Mutating a minibinder against the CRISPR protein Csm2

The binder covers a mostly helical surface of the CRISPR system Cms protein Csm2, where aromatic rings and methionines lie among charged side chains. The binder has 63 residues and lays two helices across this patch. All structures here are modeled, and every effect on binding is a prediction drawn from them, not a measurement.

Target sequence: MNNPQRDAGRRDSRNNPQQSSFDKQQIKLAPGNLPTDLFCKVAEDAAKDVAQWKEEGQCVGRDASKSTQLRKFYDEICMWNSKVQQEPERFEEVLPFILMLKAKVAYAKGRKHVNGNYFTLLNHCLTEIENNPCQETLNNLKFFMEAFTGFYKVYGPKN

Starting binder: MKKKLTKKERERKREFREFLISQLREMIDDAKDDLEETGDPEIREMLRDAIRELEKLLKKYLQ

A model of the two together, with the target as the first chain:
């Protein structure tokens, strides 16, 4: 009975920073304190996590979310961000619809259109909006999701 | 404290409200379609709850 109380695997994220393990806490969207690697290393690792990328086989996991399903969330984030950029005074009216994406991604997860890793990723990002609700945080979300989407074309399922 | 809106500002506010109403109607329709397609009891409960909340929000905008 070797280590039954610690079933987080043999390694945790602090011991495997260079591999596919992913700590969502790396995603900080508040203005003024963005991690230097948010739009590169962090976005790439998030894409690998959602793709359930297996570095050993360099292959996509069986439950990886399809890019077309994830694109729908990215497109909606872009649409709300565009509305807010055009009329910043509308942010408070738009905020409930942005946060409604939490419900939308839960529906998508339940229908298996997205996997649990994407569900937890997007929920974390939306919580970053809740904690710092302003147009700049939303704009940072849009840029993070743009980088994520780009890396997902590399690591995610083809087609 | 009370702001007086220009004619142009009233038009933009009305247009934005109509845009939000259209988004709410689309979300409700999508959720109802999903409810017809899923048999999973947990997902059905989530969809019913979401439709209820979305319809409440829509009522607020329709006044």
């Amino acid at each position: 009975m070797n280590n039954p109380q610690r079933d987080a695997g043999r390694r945790d994220s602090r011991n495997n920073p260079q591999q596919s393990s992913f700590d969502k806490q790396q995603i900080k969207l508040a203005p003024g304190n963005l991690p230097t690697d948010l739009f590169c290393k962090v976005a790439e690792d998030a894409a690998k996590d959602v793709a359930q990328w297996k570095e050993e086989g360099q292959c996509v996991g069986r439950d990886a979310s399809k890019s077309t399903q994830l694109r729908k969330f990215y497109d909606e984030i872009c649409m709300w961000n565009s509305k807010v950029q055009q009329e910043p005074e509308r942010f408070e009216e738009v905020l409930p619809f942005i946060l409604m994406l939490k419900a939308k991604v839960a529906y998508a997860k339940g229908r298996k259109h997205v996997n649990g890793n994407y569900f937890t990723l997007l929920n974390h990002c939306l919580t970053e909006i809740e904690n710092n609700p302003c147009q700049e945080t939303l704009n940072n979300l849009k840029f993070f999701m743009e980088a994520f989407t780009g890396f997902y074309k590399v690591y995610g399922p083809k087609n | 404290m009370k702001k007086k809106l220009t004619k142009k500002e009233r038009e933009r506010k009305r247009e934005f409200r109509e845009f939000l109403i259209s988004q709410l109607r689309e979300m409700i329709d999508d959720a109802k379609d999903d409810l017809e397609e899923t048999g999973d009891p947990e997902i059905r409960e989530m969809l019913r709850d979401a439709i209820r909340e979305l319809e409440k929000l829509l009522k607020k905008y329709l006044q």

At the start, the binder's first helix runs from the target's Glu87, past Trp80 and Phe97, to Arg111, while its second rests mainly on the target's Met100 and Tyr107. Each round mutates two binder residues in the running best, which is initially the starting design.

Round 1. Arg12→Glu and Asp34→Val replace two first-helix residues that form salt bridges, with the target's Glu87 and Arg111 respectively. Predicted affinity is about unchanged, and the starting design stays. Glu12 finds no steady partner, while Val34 lies against the target's Tyr107, Gly110 and Arg111 in a shifted pose. The bridges may be worth little, or new nonpolar contact may offset their loss.

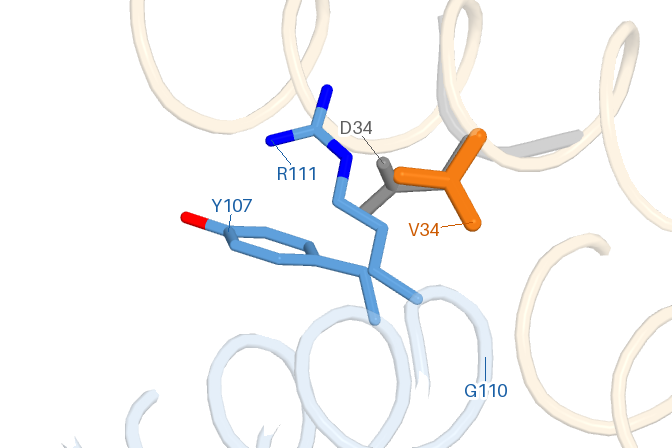
Asp34→Val near the target's Tyr107, Gly110 and Arg111, with the old binder overlaid on the new pose, the old side chain gray, the new one orange and target residues blue. Throughout, dashed lines are the polar contacts of just the one model drawn; the text goes by what most predictions agree on, which may be fewer bonds.

Round 2. Phe19→Met changes a first-helix ring that sits against the target's Met79, Trp80 and Lys83, and Asp34→Gln neutralizes the partner of the target's Arg111. The variant is inferior by the score and is dropped. The model cannot place it reliably. Flexible methionine may be a poor substitute for a flat ring, though either mutation could be responsible.

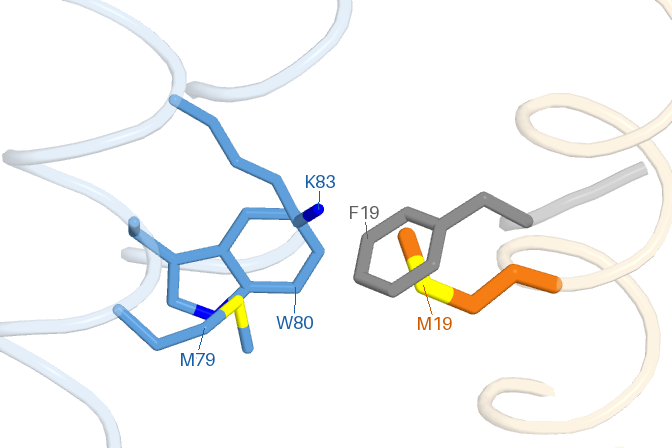
Phe19→Met beside the target's Met79, Trp80 and Lys83.

Round 3. Met27→Asn shortens a first-helix side chain touching the target's Phe97 and Lys104, and Asp30→Glu lengthens one with no steady contact. The predicted effect is positive, making this the running best. Asn27 hydrogen bonds to the target's Lys104, Glu30 grazes its Lys72, and the binder's Phe16 gains contact with its Lys83. An amide plausibly suits the charged tip of Lys104 better than methionine does, but the two mutations share the credit.

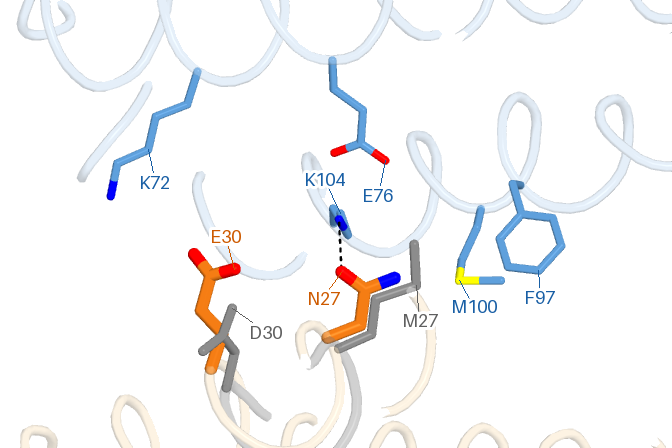
Met27→Asn and Asp30→Glu with the target's Lys72, Glu76, Phe97, Met100 and Lys104.

Round 4. Glu30→Tyr and Tyr61→Trp enlarge two residues that only brush the target, at Lys72 from the first helix and at Phe97 from the second. Predicted affinity decreases, so neither is kept. No dependable pose emerges, leaving no contacts to explain the loss.

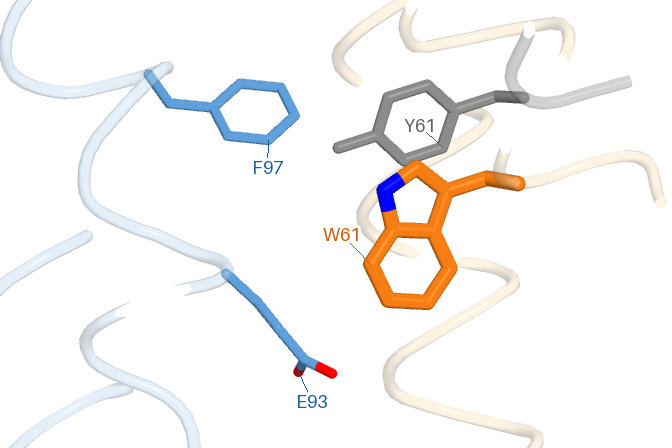
Tyr61→Trp near the target's Glu93 and Phe97.

Round 5. Lys13→Gln alters a first-helix residue in faint contact with the target's Arg90, while Leu20→Phe enlarges one nestled against the target's Trp80 and Phe97. The predicted effect is strongly negative, and the pair is discarded. The binder's placement becomes uncertain. One possibility is that the space beside those two target rings fits leucine but cannot take a third ring.

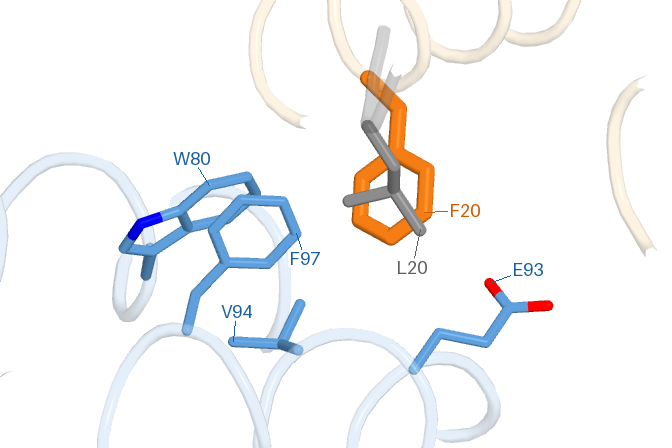
Leu20→Phe among the target's Trp80, Glu93, Val94 and Phe97.

Round 6. Phe16→Trp expands a first-helix ring lying against the target's Lys83, Arg90 and Glu93, and Glu30→Ile removes the charge near the target's Lys72. This variant is far superior by the score and becomes the running best. Trp16 contacts the target's Lys83, Arg90 and Val94 and hydrogen bonds to its Glu93, whereas Ile30 touches nothing steadily. Farther along, the binder's Glu37 and Thr38 engage the target's Tyr107, and its Asp34 loses the bridge to Arg111. Tryptophan is the likelier contributor, since it offers both a broad face for long side chains and a ring NH for a carboxylate, but it is not tested alone.

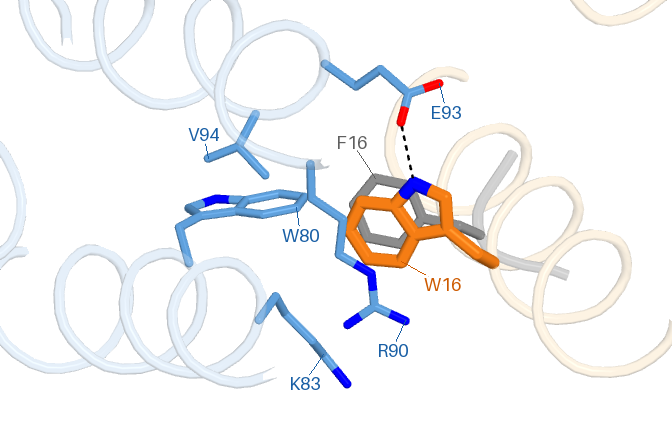
Phe16→Trp with the target's Trp80, Lys83, Arg90, Glu93 and Val94.

Round 7. Phe19→Trp enlarges the ring on the target's Met79, Trp80 and Lys83, and Ala50→Asn adds a polar group where the second helix meets the target's Met100. Predicted affinity decreases sharply, and the round 6 design stands. Trp19 keeps the same three partners, Asn50 touches the target's Ala103, and the binder's Gln23 comes away from the target's Trp80. The larger ring may displace its neighbor, although the contacts hardly explain so large a loss.

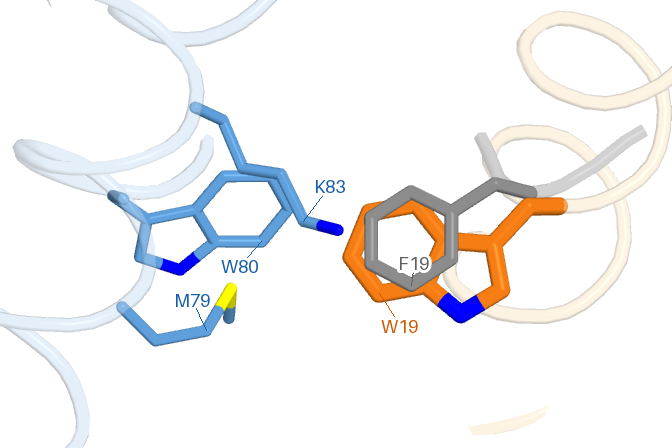
Phe19→Trp against the target's Met79, Trp80 and Lys83.

Round 8. Lys13→Glu reverses a charge that has no steady partner, and Ile43→Val trims a second-helix residue resting on the target's Ala106 and Tyr107. The result is inferior by the score and is set aside. Glu13 forms a salt bridge with the target's Arg90, but Val43 only skims its Tyr107 and Gly110. An exposed ion pair, which competes with water, may not repay the loss of snug nonpolar contact.

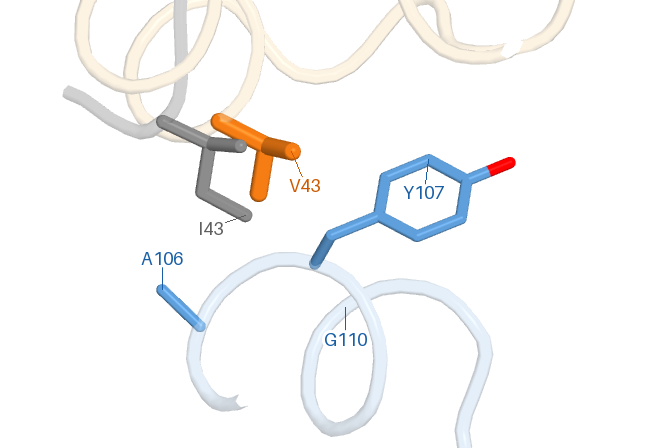
Ile43→Val near the target's Ala106, Tyr107 and Gly110.

Round 9. Gln23→Tyr puts a ring where the first helix touches the target's Trp80 and Phe97. Glu37→Gln neutralizes a residue that hydrogen bonds to the target's Tyr107 and pairs with its Arg111. The predicted effect is negative, so the running best holds. Tyr23 reaches widely, hydrogen bonding to the target's Glu76 and Lys104, but Gln37 has no steady contact and the binder's Leu20 leaves the target's Glu93 and Phe97. One residue's gains seem to be outweighed by losses elsewhere.

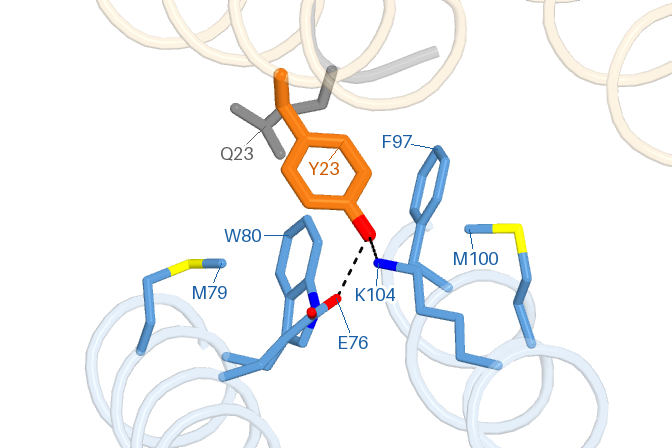
Gln23→Tyr amid the target's Glu76, Met79, Trp80, Phe97, Met100 and Lys104.

Round 10. Arg12→Lys swaps the positive group paired with the target's Glu87, and Asp34→Leu makes a contact with the target's Tyr107 nonpolar. By the score the two designs are about level, and the running best is retained. Lys12 preserves the salt bridge and Leu34 stays on the tyrosine, so each probably does much the same job as its predecessor.

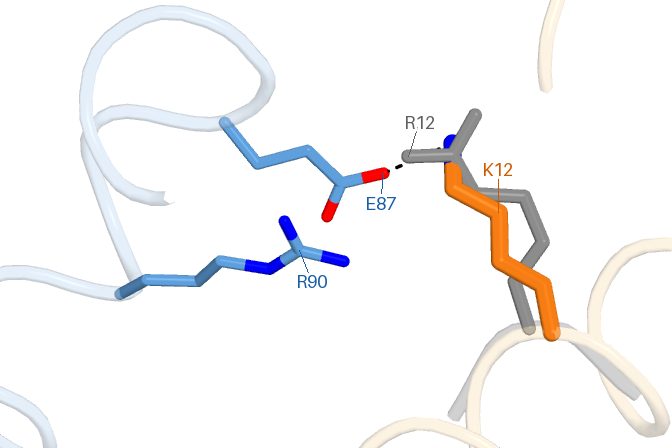
Arg12→Lys near the target's Glu87 and Arg90.

Round 11. Leu24→Lys brings a charge to the first helix's contact with the target's Phe97, and Leu57→Ile moves a side-chain branch where the second helix meets the target's Pro96. Predicted affinity decreases steeply, and both mutations are rejected. The model settles on no trustworthy arrangement. A long, charged side chain in this nonpolar area is a plausible cause, though isoleucine's different shape may also matter.

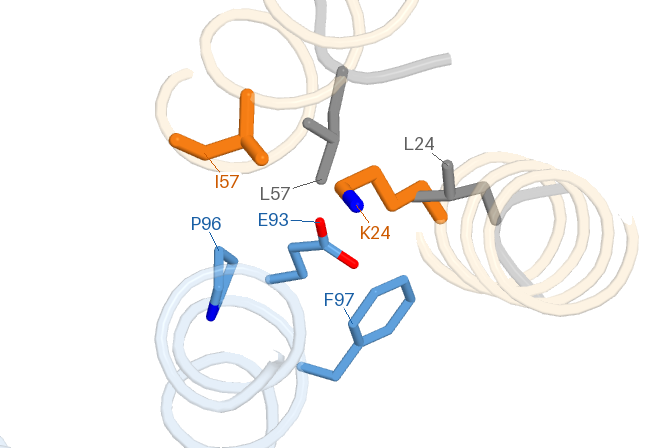
Leu24→Lys and Leu57→Ile with the target's Glu93, Pro96 and Phe97.

Round 12. Ile43→Val and Ala50→Asn now come together, changing second-helix contacts with the target's Ala106 and Tyr107 and with its Met100, respectively. The combination is inferior by the score and is not adopted. Val43 touches the target's Tyr107 and Gly110 but not Ala106, and Asn50 just reaches the target's Ala103. Both valine variants give up Ala106, which suggests that isoleucine's extra carbon is useful.

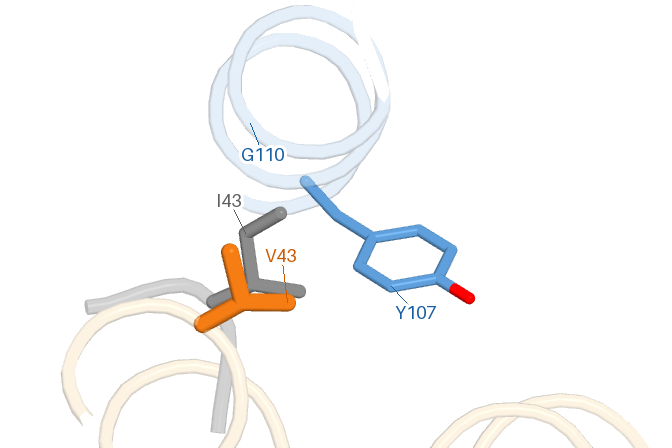
Ile43→Val beside the target's Tyr107 and Gly110, with the old binder overlaid on the new pose.

Round 13. Arg12→Gln removes the charge facing the target's Glu87, and Phe19→Leu replaces the ring on the target's Met79, Trp80 and Lys83. The predicted effect is large and negative, leaving the running best in place. No reliable binding geometry is found. Because the Glu87 bridge was lost at no net cost in round 1, suspicion falls on position 19, where methionine, tryptophan and leucine have all appeared in lower-ranked variants.

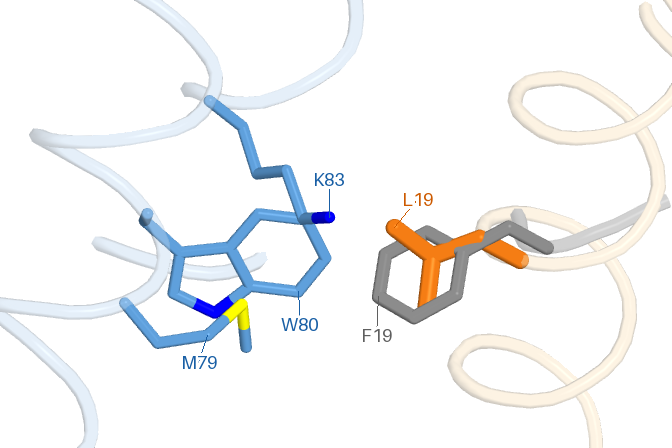
Phe19→Leu beside the target's Met79, Trp80 and Lys83.

Round 14. Asp34→Phe and Ala50→Tyr install rings at positions touching the target's Tyr107 and Met100, respectively. Predicted affinity decreases, and the variant is dropped. Phe34 contacts the target's Ala106 and Tyr107, while Tyr50 keeps Met100 and hydrogen bonds to the backbone of the target's Pro96. However, the binder's Thr38 and Ile43 lose Tyr107 and its Met46 loses Ala106, as though the added bulk pushes existing contacts apart.

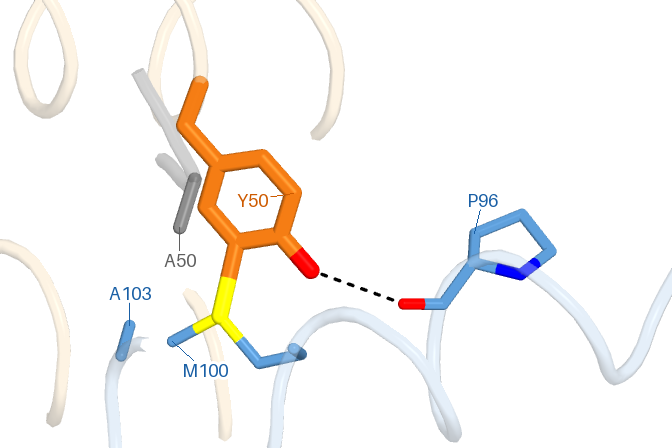
Ala50→Tyr near the target's Pro96, Met100 and Ala103.

Round 15. Trp16→Asp removes the ring that lies on the target's Lys83, Arg90 and Val94 and bonds to its Glu93. Met46→Val shortens a second-helix residue spanning the target's Lys102, Ala103 and Ala106. The variant is far inferior by the score and is discarded. Its pose is too uncertain to read, but both mutations reduce nonpolar surface, and aspartate may also repel Glu93.

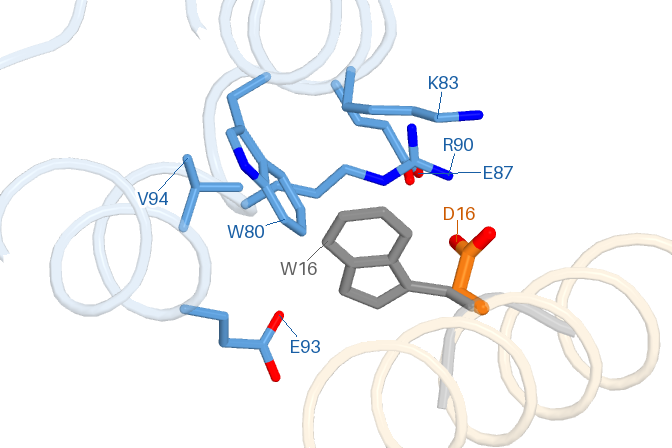
Trp16→Asp, overlaid on the earlier design's pose, near the target's Trp80, Lys83, Glu87, Arg90, Glu93 and Val94.

Round 16. Arg12→Tyr replaces the partner of the target's Glu87, and Thr38→Gly strips the side chain from a loop residue touching the target's Tyr107. The predicted effect is roughly neutral, so the running best is unchanged. Tyr12 hydrogen bonds to the target's Glu87 and Arg90, and Gly38 lightly touches its Arg111. Hydrogen bonds can apparently stand in for the salt bridge at this edge.

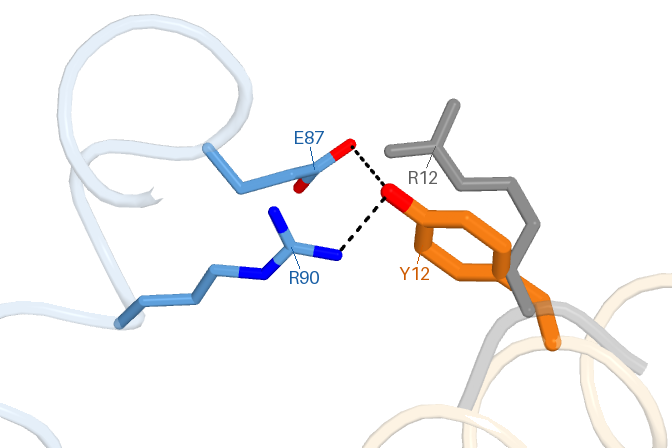
Arg12→Tyr with the target's Glu87 and Arg90.

Round 17. Leu24→Ala shrinks a contact with the target's Phe97, and Ala50→Asn again changes the residue on the target's Met100. Predicted affinity increases, and this becomes the running best. Ala24 still touches Phe97, while Asn50 rests on Met100 and hydrogen bonds to its backbone. The binder's Glu53 gains Met100 and its Leu54 gains Phe97, although its Leu20 loses that ring. Asn50 makes no such bond in rounds 7 and 12, so the smaller residue at 24 may let the second helix settle where the amide becomes useful.

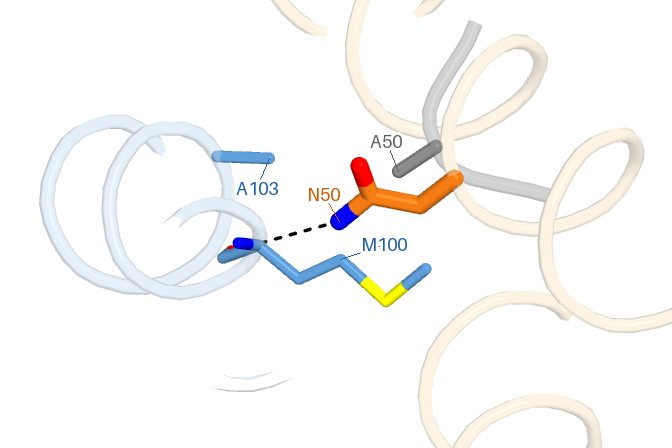
Ala50→Asn beside the target's Met100 and Ala103.

Round 18. Ala24→Arg places a long, charged side chain at the target's Phe97, and Asp34→Tyr places a ring at its Tyr107. The predicted effect is negative, and the round 17 design stays. Arg24 makes only glancing contact with Phe97. Tyr34 touches the target's Lys104 and Tyr107, but the binder's Thr38 and Ile43 lose Tyr107, just as with Phe34, and its Leu20 loses the target's Trp80. Crowding at 34 and charge at 24 could both contribute.

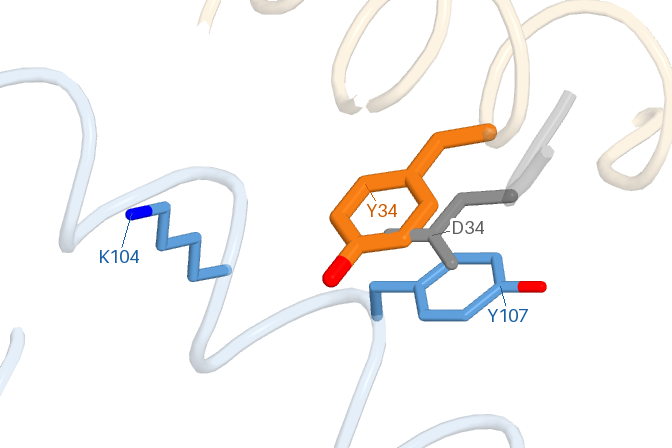
Asp34→Tyr near the target's Lys104 and Tyr107.

Round 19. Arg12→Pro replaces the first-helix residue paired with the target's Glu87, and Asn50→Phe replaces the amide bonded to the backbone of the target's Met100. By the score this variant is far inferior, and it is not kept. Pro12 has no steady contact. Phe50 touches the target's Met100 and Ala103 without the hydrogen bond, while the binder's Glu53 loses Met100 and its Thr38 and Ile43 lose Tyr107. Proline may distort the helix, and the ring may wedge the surfaces apart.

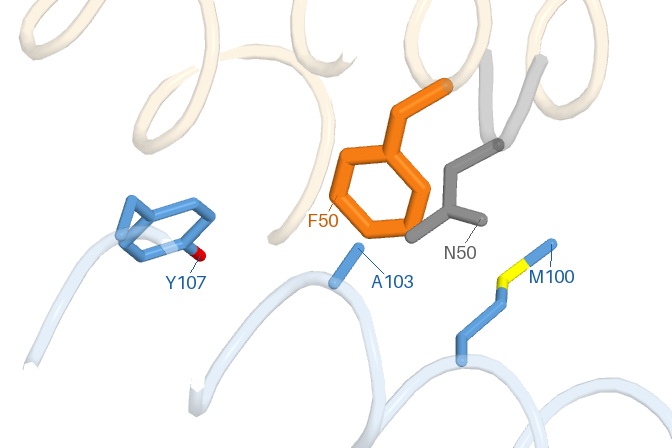
Asn50→Phe with the target's Met100, Ala103 and Tyr107.

The best design overall comes from round 17 and carries Phe16→Trp, Leu24→Ala, Met27→Asn, Asp30→Ile and Ala50→Asn. It is far superior to the start by the score, and its interface is modeled with confidence.

Final binder: MKKKLTKKERERKREWREFLISQARENIDIAKDDLEETGDPEIREMLRDNIRELEKLLKKYLQ

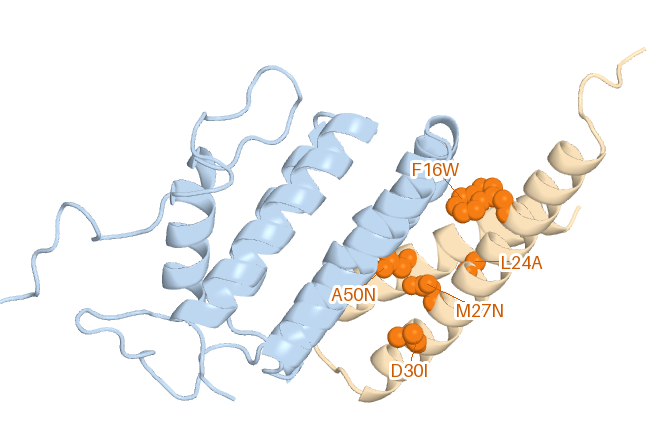
The whole final complex, with the target pale blue, the binder pale orange and side chains that differ from the start as orange spheres.

Since mutations always come in pairs, the preferences of single positions are inferences. On the binder's first helix, the predictions favor tryptophan at 16 among the target's Lys83, Arg90 and Glu93, with phenylalanine at 19 and leucine at 20 against the target's Trp80. They favor a small nonpolar residue at 24 by the target's Phe97, asparagine at 27 for its Lys104, and glutamate at 37 for its Tyr107 and Arg111. On the second helix, they favor keeping Ile43 and Met46 around the target's Ala106, and Leu54 and Leu57 by its Phe97. Asparagine at 50 is favored only alongside Ala24.

Binder position 12 appears to tolerate several charged or polar side chains, and 34 accepts valine or leucine. The predictions weigh against replacing Phe19 or Trp16, putting long positive side chains at 24, adding rings at 20, 34 or 50, and introducing proline into the first helix. Across this surface, they favor side chains that fit without dislodging their neighbors.